# Nanobody replacements against a *Megacormus gertschi* venom gland protein

Target, a putative venom gland protein from *Megacormus gertschi* (possibly a single domain): MKVFLTAALIAFVCATTQAFTDKETHEMFCSIPDPLAARWIDCIIKDAPESISKITGIIFECVDKYWEVTGPGDSILGVICYPEIVEDPNVKDCVEEKGKDLPHPSTEELQSMEEKIGPCFASAK

Starting nanobody, numbered sequentially rather than by an antibody scheme: QVQLVESGGGSVQAGGSLRLSCAASGTTISTYIMGWFRQAPGKEREGVAALRAIDGITYYADSVKGRFTVSLDNAKNTVYLQMNSLKPEDTALYYCAADNLRYISKDVNKPLEYWGQGTQVTVSA

Structure prediction before any mutation:
């Protein structure tokens, strides 16, 4: 079922989309070399508020269970950009089960993540 | 049309070594998942090793960890399987496989898109 995985993805994308469209956001991460995108995402999610870090932690745990990934950023890159990850029933079921009671990030928490996009890209280069 | 040609199979005594080669044509394997599979008579095909060419991440079946090493030569568009400390239970027809995916599945039996013809490895007691 795409609804929960889409909701978790939307929560991450909302942290990133205030300045960009949904299409632009996907192109930002999916059109650059994967190691750079993974480092960029790792920087963005580092020291995230608990509401966000629970989401990213569940994604990493569920993807890493079934797929070889190098870390949390790589796993999130897989969910954003790669159908073999986001459409895997095992990953979807894992995220849905573990994410039943995910906290909703506040507007302030989402804005704090968005503010990291630019500096983290510079750092990930 | 991707074509894969294995070579390097043969007969060896237990404890010996062999190096298999998989020459690819029709594409540059630098962006592919490359895998080695094997099938013993009367058994299902199983995954042995895999390599994500773009960043070098590798995966090995538990039965071969520490004994087998997968590697890539981009200049020759060729993938290798170095097999050390061979055992009679390693006797099988070995296949090279490739897929244009970004992630290696931890399901050792997950098939890839393109396959070679296989090369026989026989390990005597």
């Amino acid at each position: 079922m795409k609804v929960f995985l889409t909701a978790a993805l939307i929560a991450f994308v909302c942290a990133t989309t205030q300045a960009f469209t949904d299409k632009e956001t996907h192109e930002m991460f999916c059109s650059i070399p994967d190691p750079l995108a993974a480092r960029w995402i790792d920087c963005i999610i580092k020291d995230a508020p608990e509401s966000i870090s629970k989401i990213t932690g569940i994604i990493f745990e569920c993807v890493d269970k079934y797929w070889e990934v190098t870390g949390p950023g790589d796993s999130i890159l897989g969910v954003i950009c790669y159908p073999e990850i986001v459409e895997d029933p095992n990953v979807k079921d894992c995220v849905e089960e573990k994410g039943k009671d995910l906290p909703h990030p506040s507007t302030e928490e989402l804005q704090s993540m968005e503010e990291k996009i630019g500096p983290c890209f510079a750092s990930a280069k | 049309q991707v074509q894969l040609v294995e070579s390097g199979g043969g007969s060896v005594q237990a404890g010996g070594s062999l190096r298999l080669s998989c020459a690819a044509s029709g594409t540059t394997i630098s962006t592919y998942i490359m895998g080695w599979f094997r099938q013993a008579p009367g058994k299902e095909r199983e995954g042995v090793a895999a390599l994500r060419a773009i960043d070098g991440i590798t995966y090995y079946a538990d039965s071969v960890k520490g004994r087998f090493t997968v590697s890539l030569d981009n200049a020759k568009n060729t993938v290798y399987l170095q097999m050390n400390s061979l055992k009679p239970e390693d006797t099988a027809l070995y296949y090279c496989a490739a897929d244009n995916l970004r992630y290696i599945s931890k399901d050792v039996n997950k098939p890839l898109e393109y396959w070679g013809q296989g090369t026989q490895v026989t390990v005597s007691a």

All structures and binding outcomes here are computed predictions, with no measured affinities behind them.

## Candidate 1

Q: What does Tyr59Pro, in the nanobody's CDR2, do?

A: The modelled interaction gets stronger, making this the incumbent, or best design so far. Proline touches the target's Glu68, as tyrosine did. Nearby, binder Ile54 and Ile57 gain contacts with target Pro35 and Val69, though binder Asp55 approaches the like-charged target Asp74. The benefit may come from the loop settling differently.

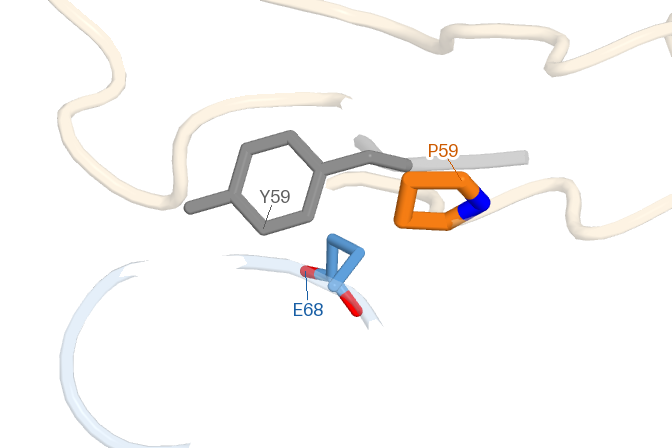
Tyr59Pro beside Glu68, with the old side chain gray, the new one orange and target residues blue. Here and below, any dashes link polar atoms that lie close in one sampled model; the discussion ignores those that don't recur across predictions.

## Candidate 2

Q: How does Tyr103Ser/Ser105Leu, in CDR3, fare?

A: It underperforms badly in silico, with no reliable binding pose. In the incumbent, Tyr103 nestles among the target's Trp67, Val69, Asp74, Gly78, Tyr82 and Ile85, hydrogen-bonding to Asp74's side chain and the backbone of Asp74 and Gly78. Binder Ser105 rests against target Trp67. Either replacement could be responsible.

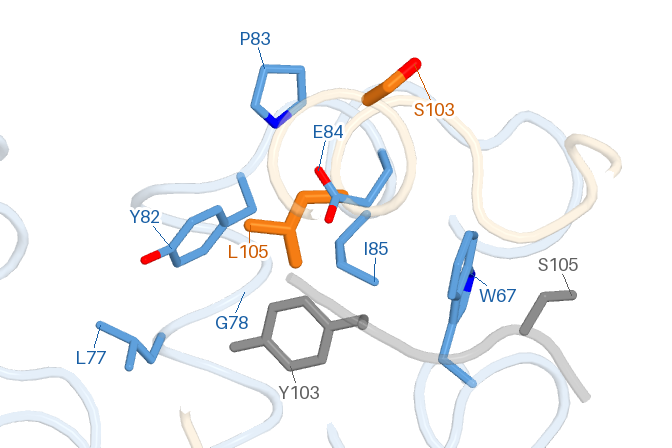
Tyr103Ser/Ser105Leu laid onto the incumbent's pose, near target Trp67, Gly78, Tyr82 and Ile85.

## Candidate 3

Q: What follows from Asp55Leu/Leu101Phe, spanning CDR2 and CDR3?

A: A weaker binder is expected. Leu55 removes the like-charge pairing with target Asp74 and touches target Pro35 and Thr70. Phe101 reaches beyond target Glu84 to Trp67, Tyr82 and Ile85, while binder Arg52 gains a salt bridge to target Asp34. However, binder Arg102 and Tyr103 lose their backbone hydrogen bonds to Glu84, which may outweigh these gains.

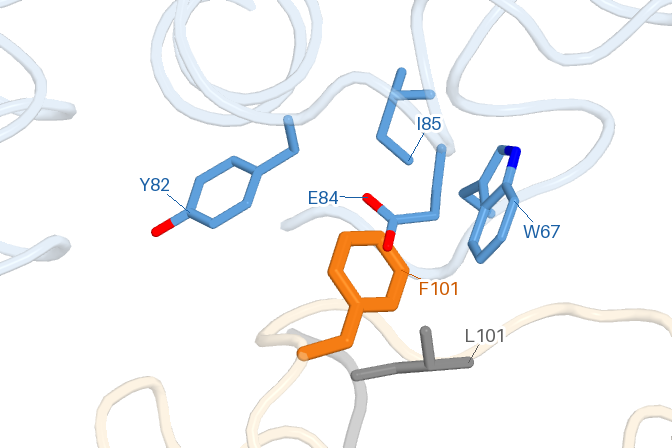
Leu101Phe with target Trp67, Tyr82, Glu84 and Ile85.

## Candidate 4

Q: What is the effect of Tyr103Ile?

A: The modelled interaction gets much weaker, and the binder cannot be placed with confidence. Isoleucine is hydrophobic, but probably cannot reproduce the flat ring's fit among the target's Trp67, Gly78 and Tyr82. It also lacks a hydroxyl for Asp74.

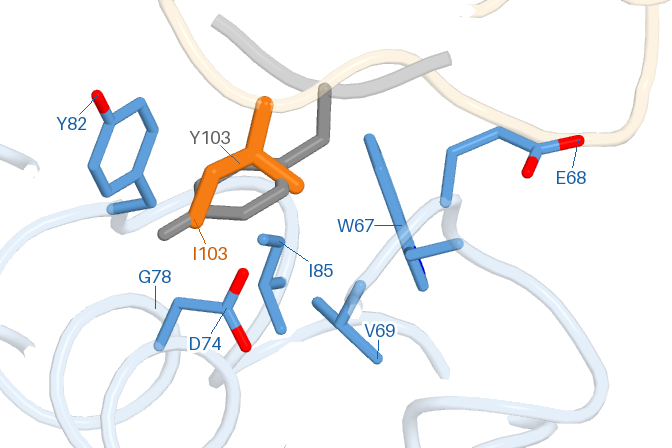
Tyr103Ile amid target Trp67, Val69, Asp74, Gly78 and Tyr82.

## Candidate 5

Q: How does Tyr103Ser do alone?

A: It is expected to be a far weaker binder, again without a dependable pose. This replacement therefore suffices to explain candidate 2. Serine has a hydroxyl, but is presumably too short to fill the pocket or reach target Asp74.

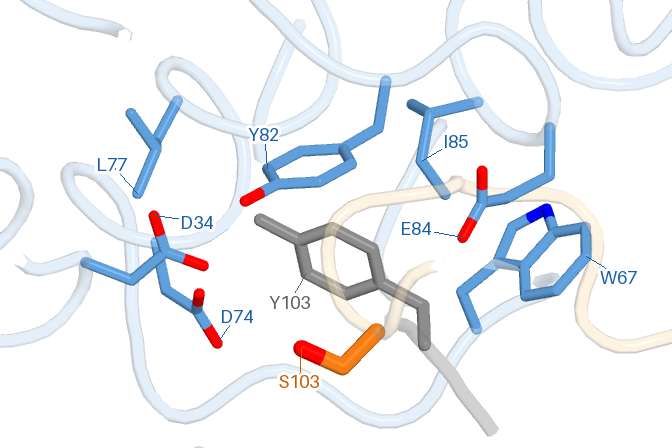
Tyr103Ser superimposed on the incumbent's pose, near target Trp67, Asp74 and Tyr82.

## Candidate 6

Q: What happens with Tyr103Pro/Lys110Arg, both in CDR3?

A: The pair underperforms heavily in silico and yields no convincing complex. Lys110 only grazed target Trp67, and arginine keeps its charge. Proline removes the aromatic ring and constrains the backbone, making it the likelier cause, though it is not tested alone.

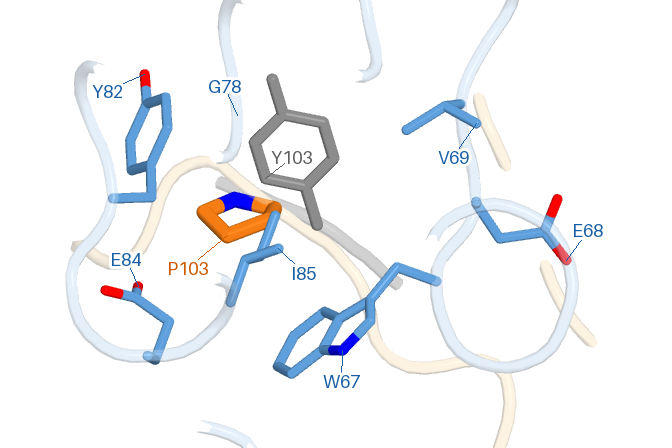
Tyr103Pro among target Trp67, Val69, Gly78, Tyr82 and Glu84.

## Candidate 7

Q: Where does Lys110Thr leave the design?

A: The modelled interaction is about unchanged, so the incumbent stays. Lysine's faint contact with target Trp67 disappears, as does binder Ile54's contact with target Pro35. Neither seems to contribute much.

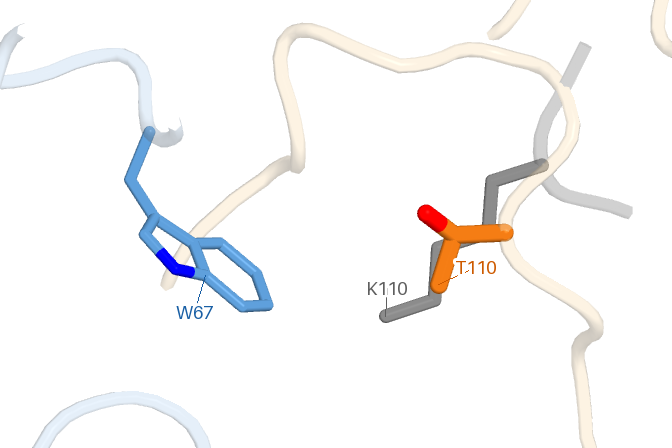
Lys110Thr beside target Trp67.

## Candidate 8

Q: How does Tyr103Arg/Asp107Phe, in CDR3, compare?

A: A much weaker binder is expected, and its placement is uncertain. Asp107 had no stable contact with the target. Arginine could in principle pair with target Asp74, but trades a snug ring for a flexible, charged chain. That is the more plausible cause, although Phe107 may contribute.

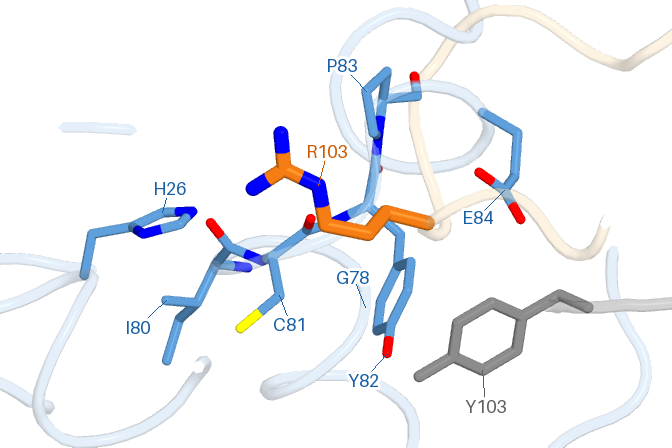
Tyr103Arg overlaid on the incumbent's pose, near target Gly78, Tyr82 and Glu84.

## Candidate 9

Q: What comes of Lys110Tyr/Glu113Lys, in CDR3?

A: It outperforms in silico and becomes the incumbent. Tyr110 lies against target Trp67, which lysine merely brushed, while binder Ile54 and Ile57 lose their contacts with target Pro35 and Val69. Position 113 makes no lasting contact before or after. Aromatic packing may help, as may added positive charge near an acidic site; the two replacements are not separated.

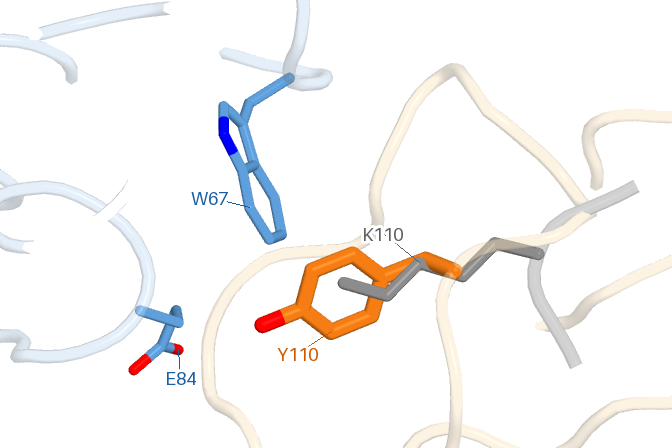
Lys110Tyr with target Trp67 and Glu84.

## Candidate 10

Q: How does the new incumbent respond to Tyr103Lys?

A: The modelled interaction gets far weaker, leaving no trustworthy pose. A positive charge that might pair with target Asp74 apparently cannot substitute for the ring's fit against Trp67, Val69, Tyr82 and Ile85.

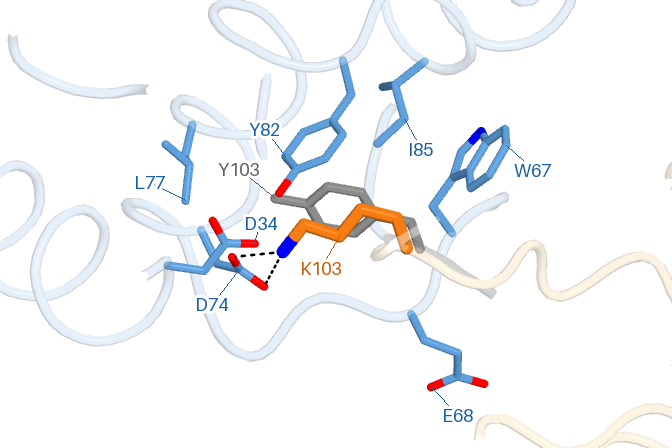
Tyr103Lys near target Trp67, Asp74, Tyr82 and Ile85.

## Candidate 11

Q: What does Tyr103Phe do?

A: It is expected to be a weaker binder, though the drop is smaller than with the other replacements here. Phenylalanine retains most of the packing and the backbone hydrogen bond to target Glu84, but loses the hydrogen bonds to target Asp74 and Gly78. The ring thus appears to hold the pose, and the hydroxyl to reinforce it.

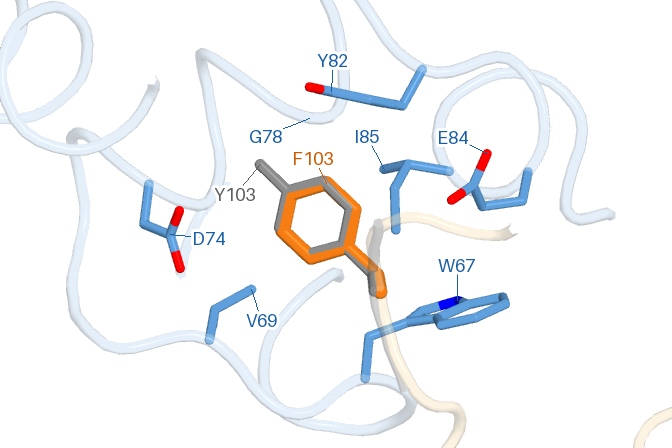
Tyr103Phe among target Trp67, Asp74, Gly78, Tyr82 and Glu84.

## Candidate 12

Q: What is the result of Ile104Leu, in CDR3?

A: It performs about equally in silico, and the incumbent stands. Both residues lean on target Glu68 and form a backbone-to-backbone hydrogen bond with it, so these similarly sized side chains seem interchangeable here.

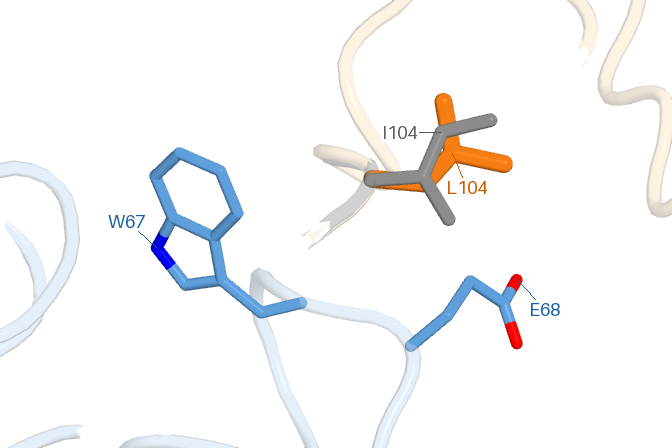
Ile104Leu beside target Trp67 and Glu68.

## Candidate 13

Q: How does Leu101Tyr/Ile104Phe fare?

A: The modelled interaction gets much weaker. Tyr101 still touches target Glu84, and Phe104 keeps both the packing and the backbone bond with target Glu68. The contacts do not explain the loss, and neither replacement can be singled out.

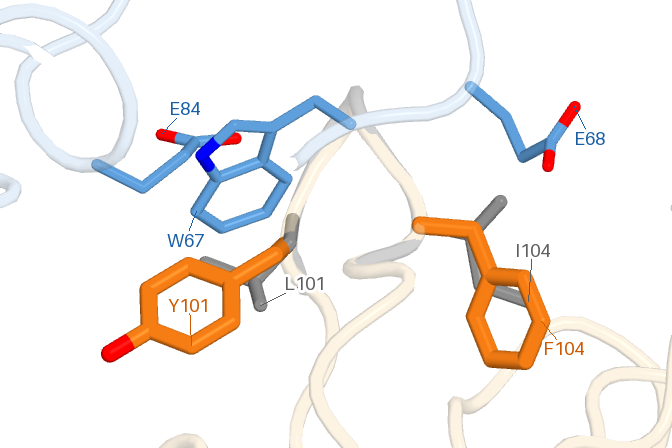
Leu101Tyr/Ile104Phe with target Trp67, Glu68 and Glu84.

## Candidate 14

Q: What about Arg52His/Tyr110Val, in CDR2 and CDR3?

A: This candidate underperforms by a wide margin in silico. Arg52's marginal contact with target Glu68 vanishes, while Val110 still meets target Trp67. Losing positive charge near acidic residues or shrinking the surface offered to Trp67 could matter, but the contacts leave the large drop unexplained.

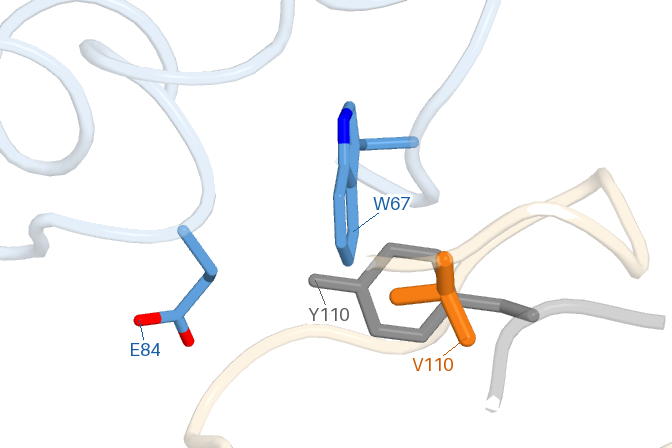
Tyr110Val with target Trp67 and Glu84.

## Candidate 15

Q: What happens with Pro59Tyr/Ile104Leu?

A: It is expected to be a stronger binder and takes over as incumbent. Pro59 no longer had a steady contact, whereas the restored tyrosine hydrogen-bonds to target Glu68. Leu104 keeps its backbone bond to Glu68, although it and binder Lys106 stop packing against that residue. Since Ile104Leu alone was neutral, Tyr59 probably drives the gain. Its contrast with candidate 1 suggests that this position depends on the surrounding sequence.

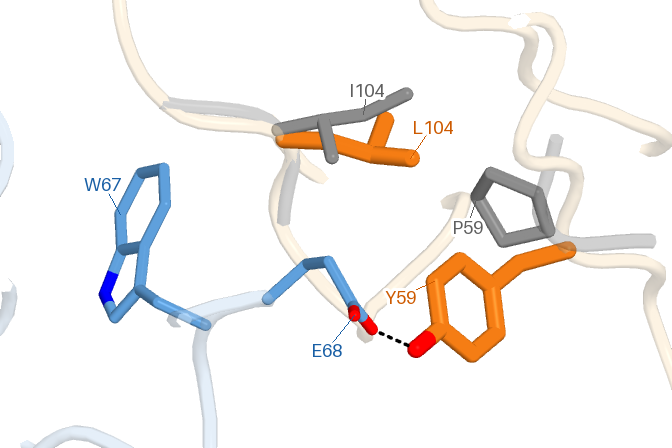
Pro59Tyr/Ile104Leu around target Trp67 and Glu68.

## Candidate 16

Q: How does Tyr59Phe/Leu104Arg compare?

A: The modelled interaction gets far weaker. Phe59 touches target Glu68 but cannot hydrogen-bond to it. Arg104 keeps the backbone bond and adds packing and a salt bridge with Glu68; binder Lys106 regains contact there while Ile57 loses it. The missing hydroxyl, the bulkier arginine or both may cost more than the salt bridge returns.

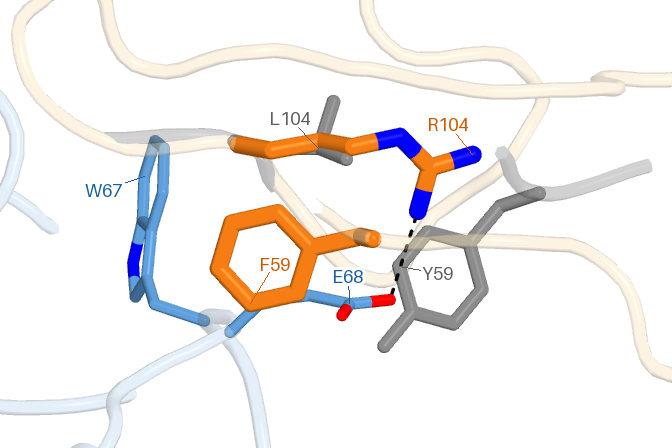
Tyr59Phe/Leu104Arg near target Trp67 and Glu68.

## The final design

Candidate 15 is the best overall, differing from the start by Ile104Leu/Lys110Tyr/Glu113Lys. It is expected to be a far stronger binder, and its interface is confidently predicted.

Final sequence: QVQLVESGGGSVQAGGSLRLSCAASGTTISTYIMGWFRQAPGKEREGVAALRAIDGITYYADSVKGRFTVSLDNAKNTVYLQMNSLKPEDTALYYCAADNLRYLSKDVNYPLKYWGQGTQVTVSA

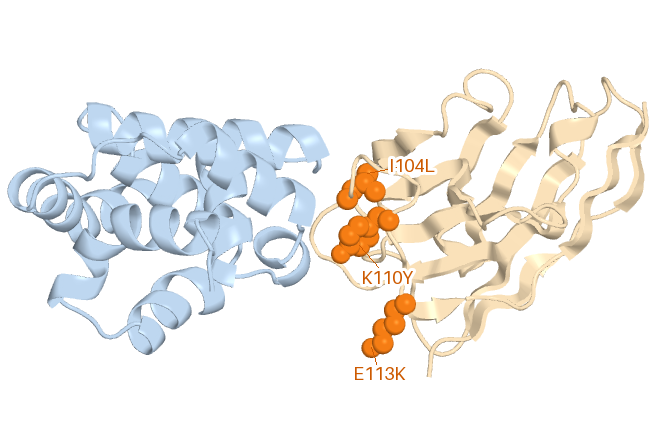
The final complex, with the target pale blue, the binder pale orange and side chains that differ from the start as orange spheres.

## What this target wants

Above all, the predictions favor tyrosine at binder position 103. Its ring sits between the target's loop residues Trp67, Val69 and Tyr82 and helical Gly78 and Ile85, while its hydroxyl bonds to Asp74 and Gly78.

Positive side chains flank it, though neither is varied here. Binder Arg102 forms salt bridges with target Asp34 and Asp74, and Lys106 with Asp64. Backbone hydrogen bonds tie binder positions 102 and 103 to target Glu84, 104 to Glu68, and 106 to Tyr66.

Around this core, the models favor leucine at 101, leucine or isoleucine at 104, and tyrosine at 59 to hydrogen-bond with target Glu68. They also favor Tyr110, which joins Ser105 against target Trp67, together with Lys113.

The predictions argue against any tested replacement of Tyr103, especially a nonaromatic one. On the less certain evidence of paired replacements, they also disfavor aromatics at 101, phenylalanine or arginine at 104, and losing Arg52 and Tyr110 together. Extra contacts alone do not ensure stronger predicted binding.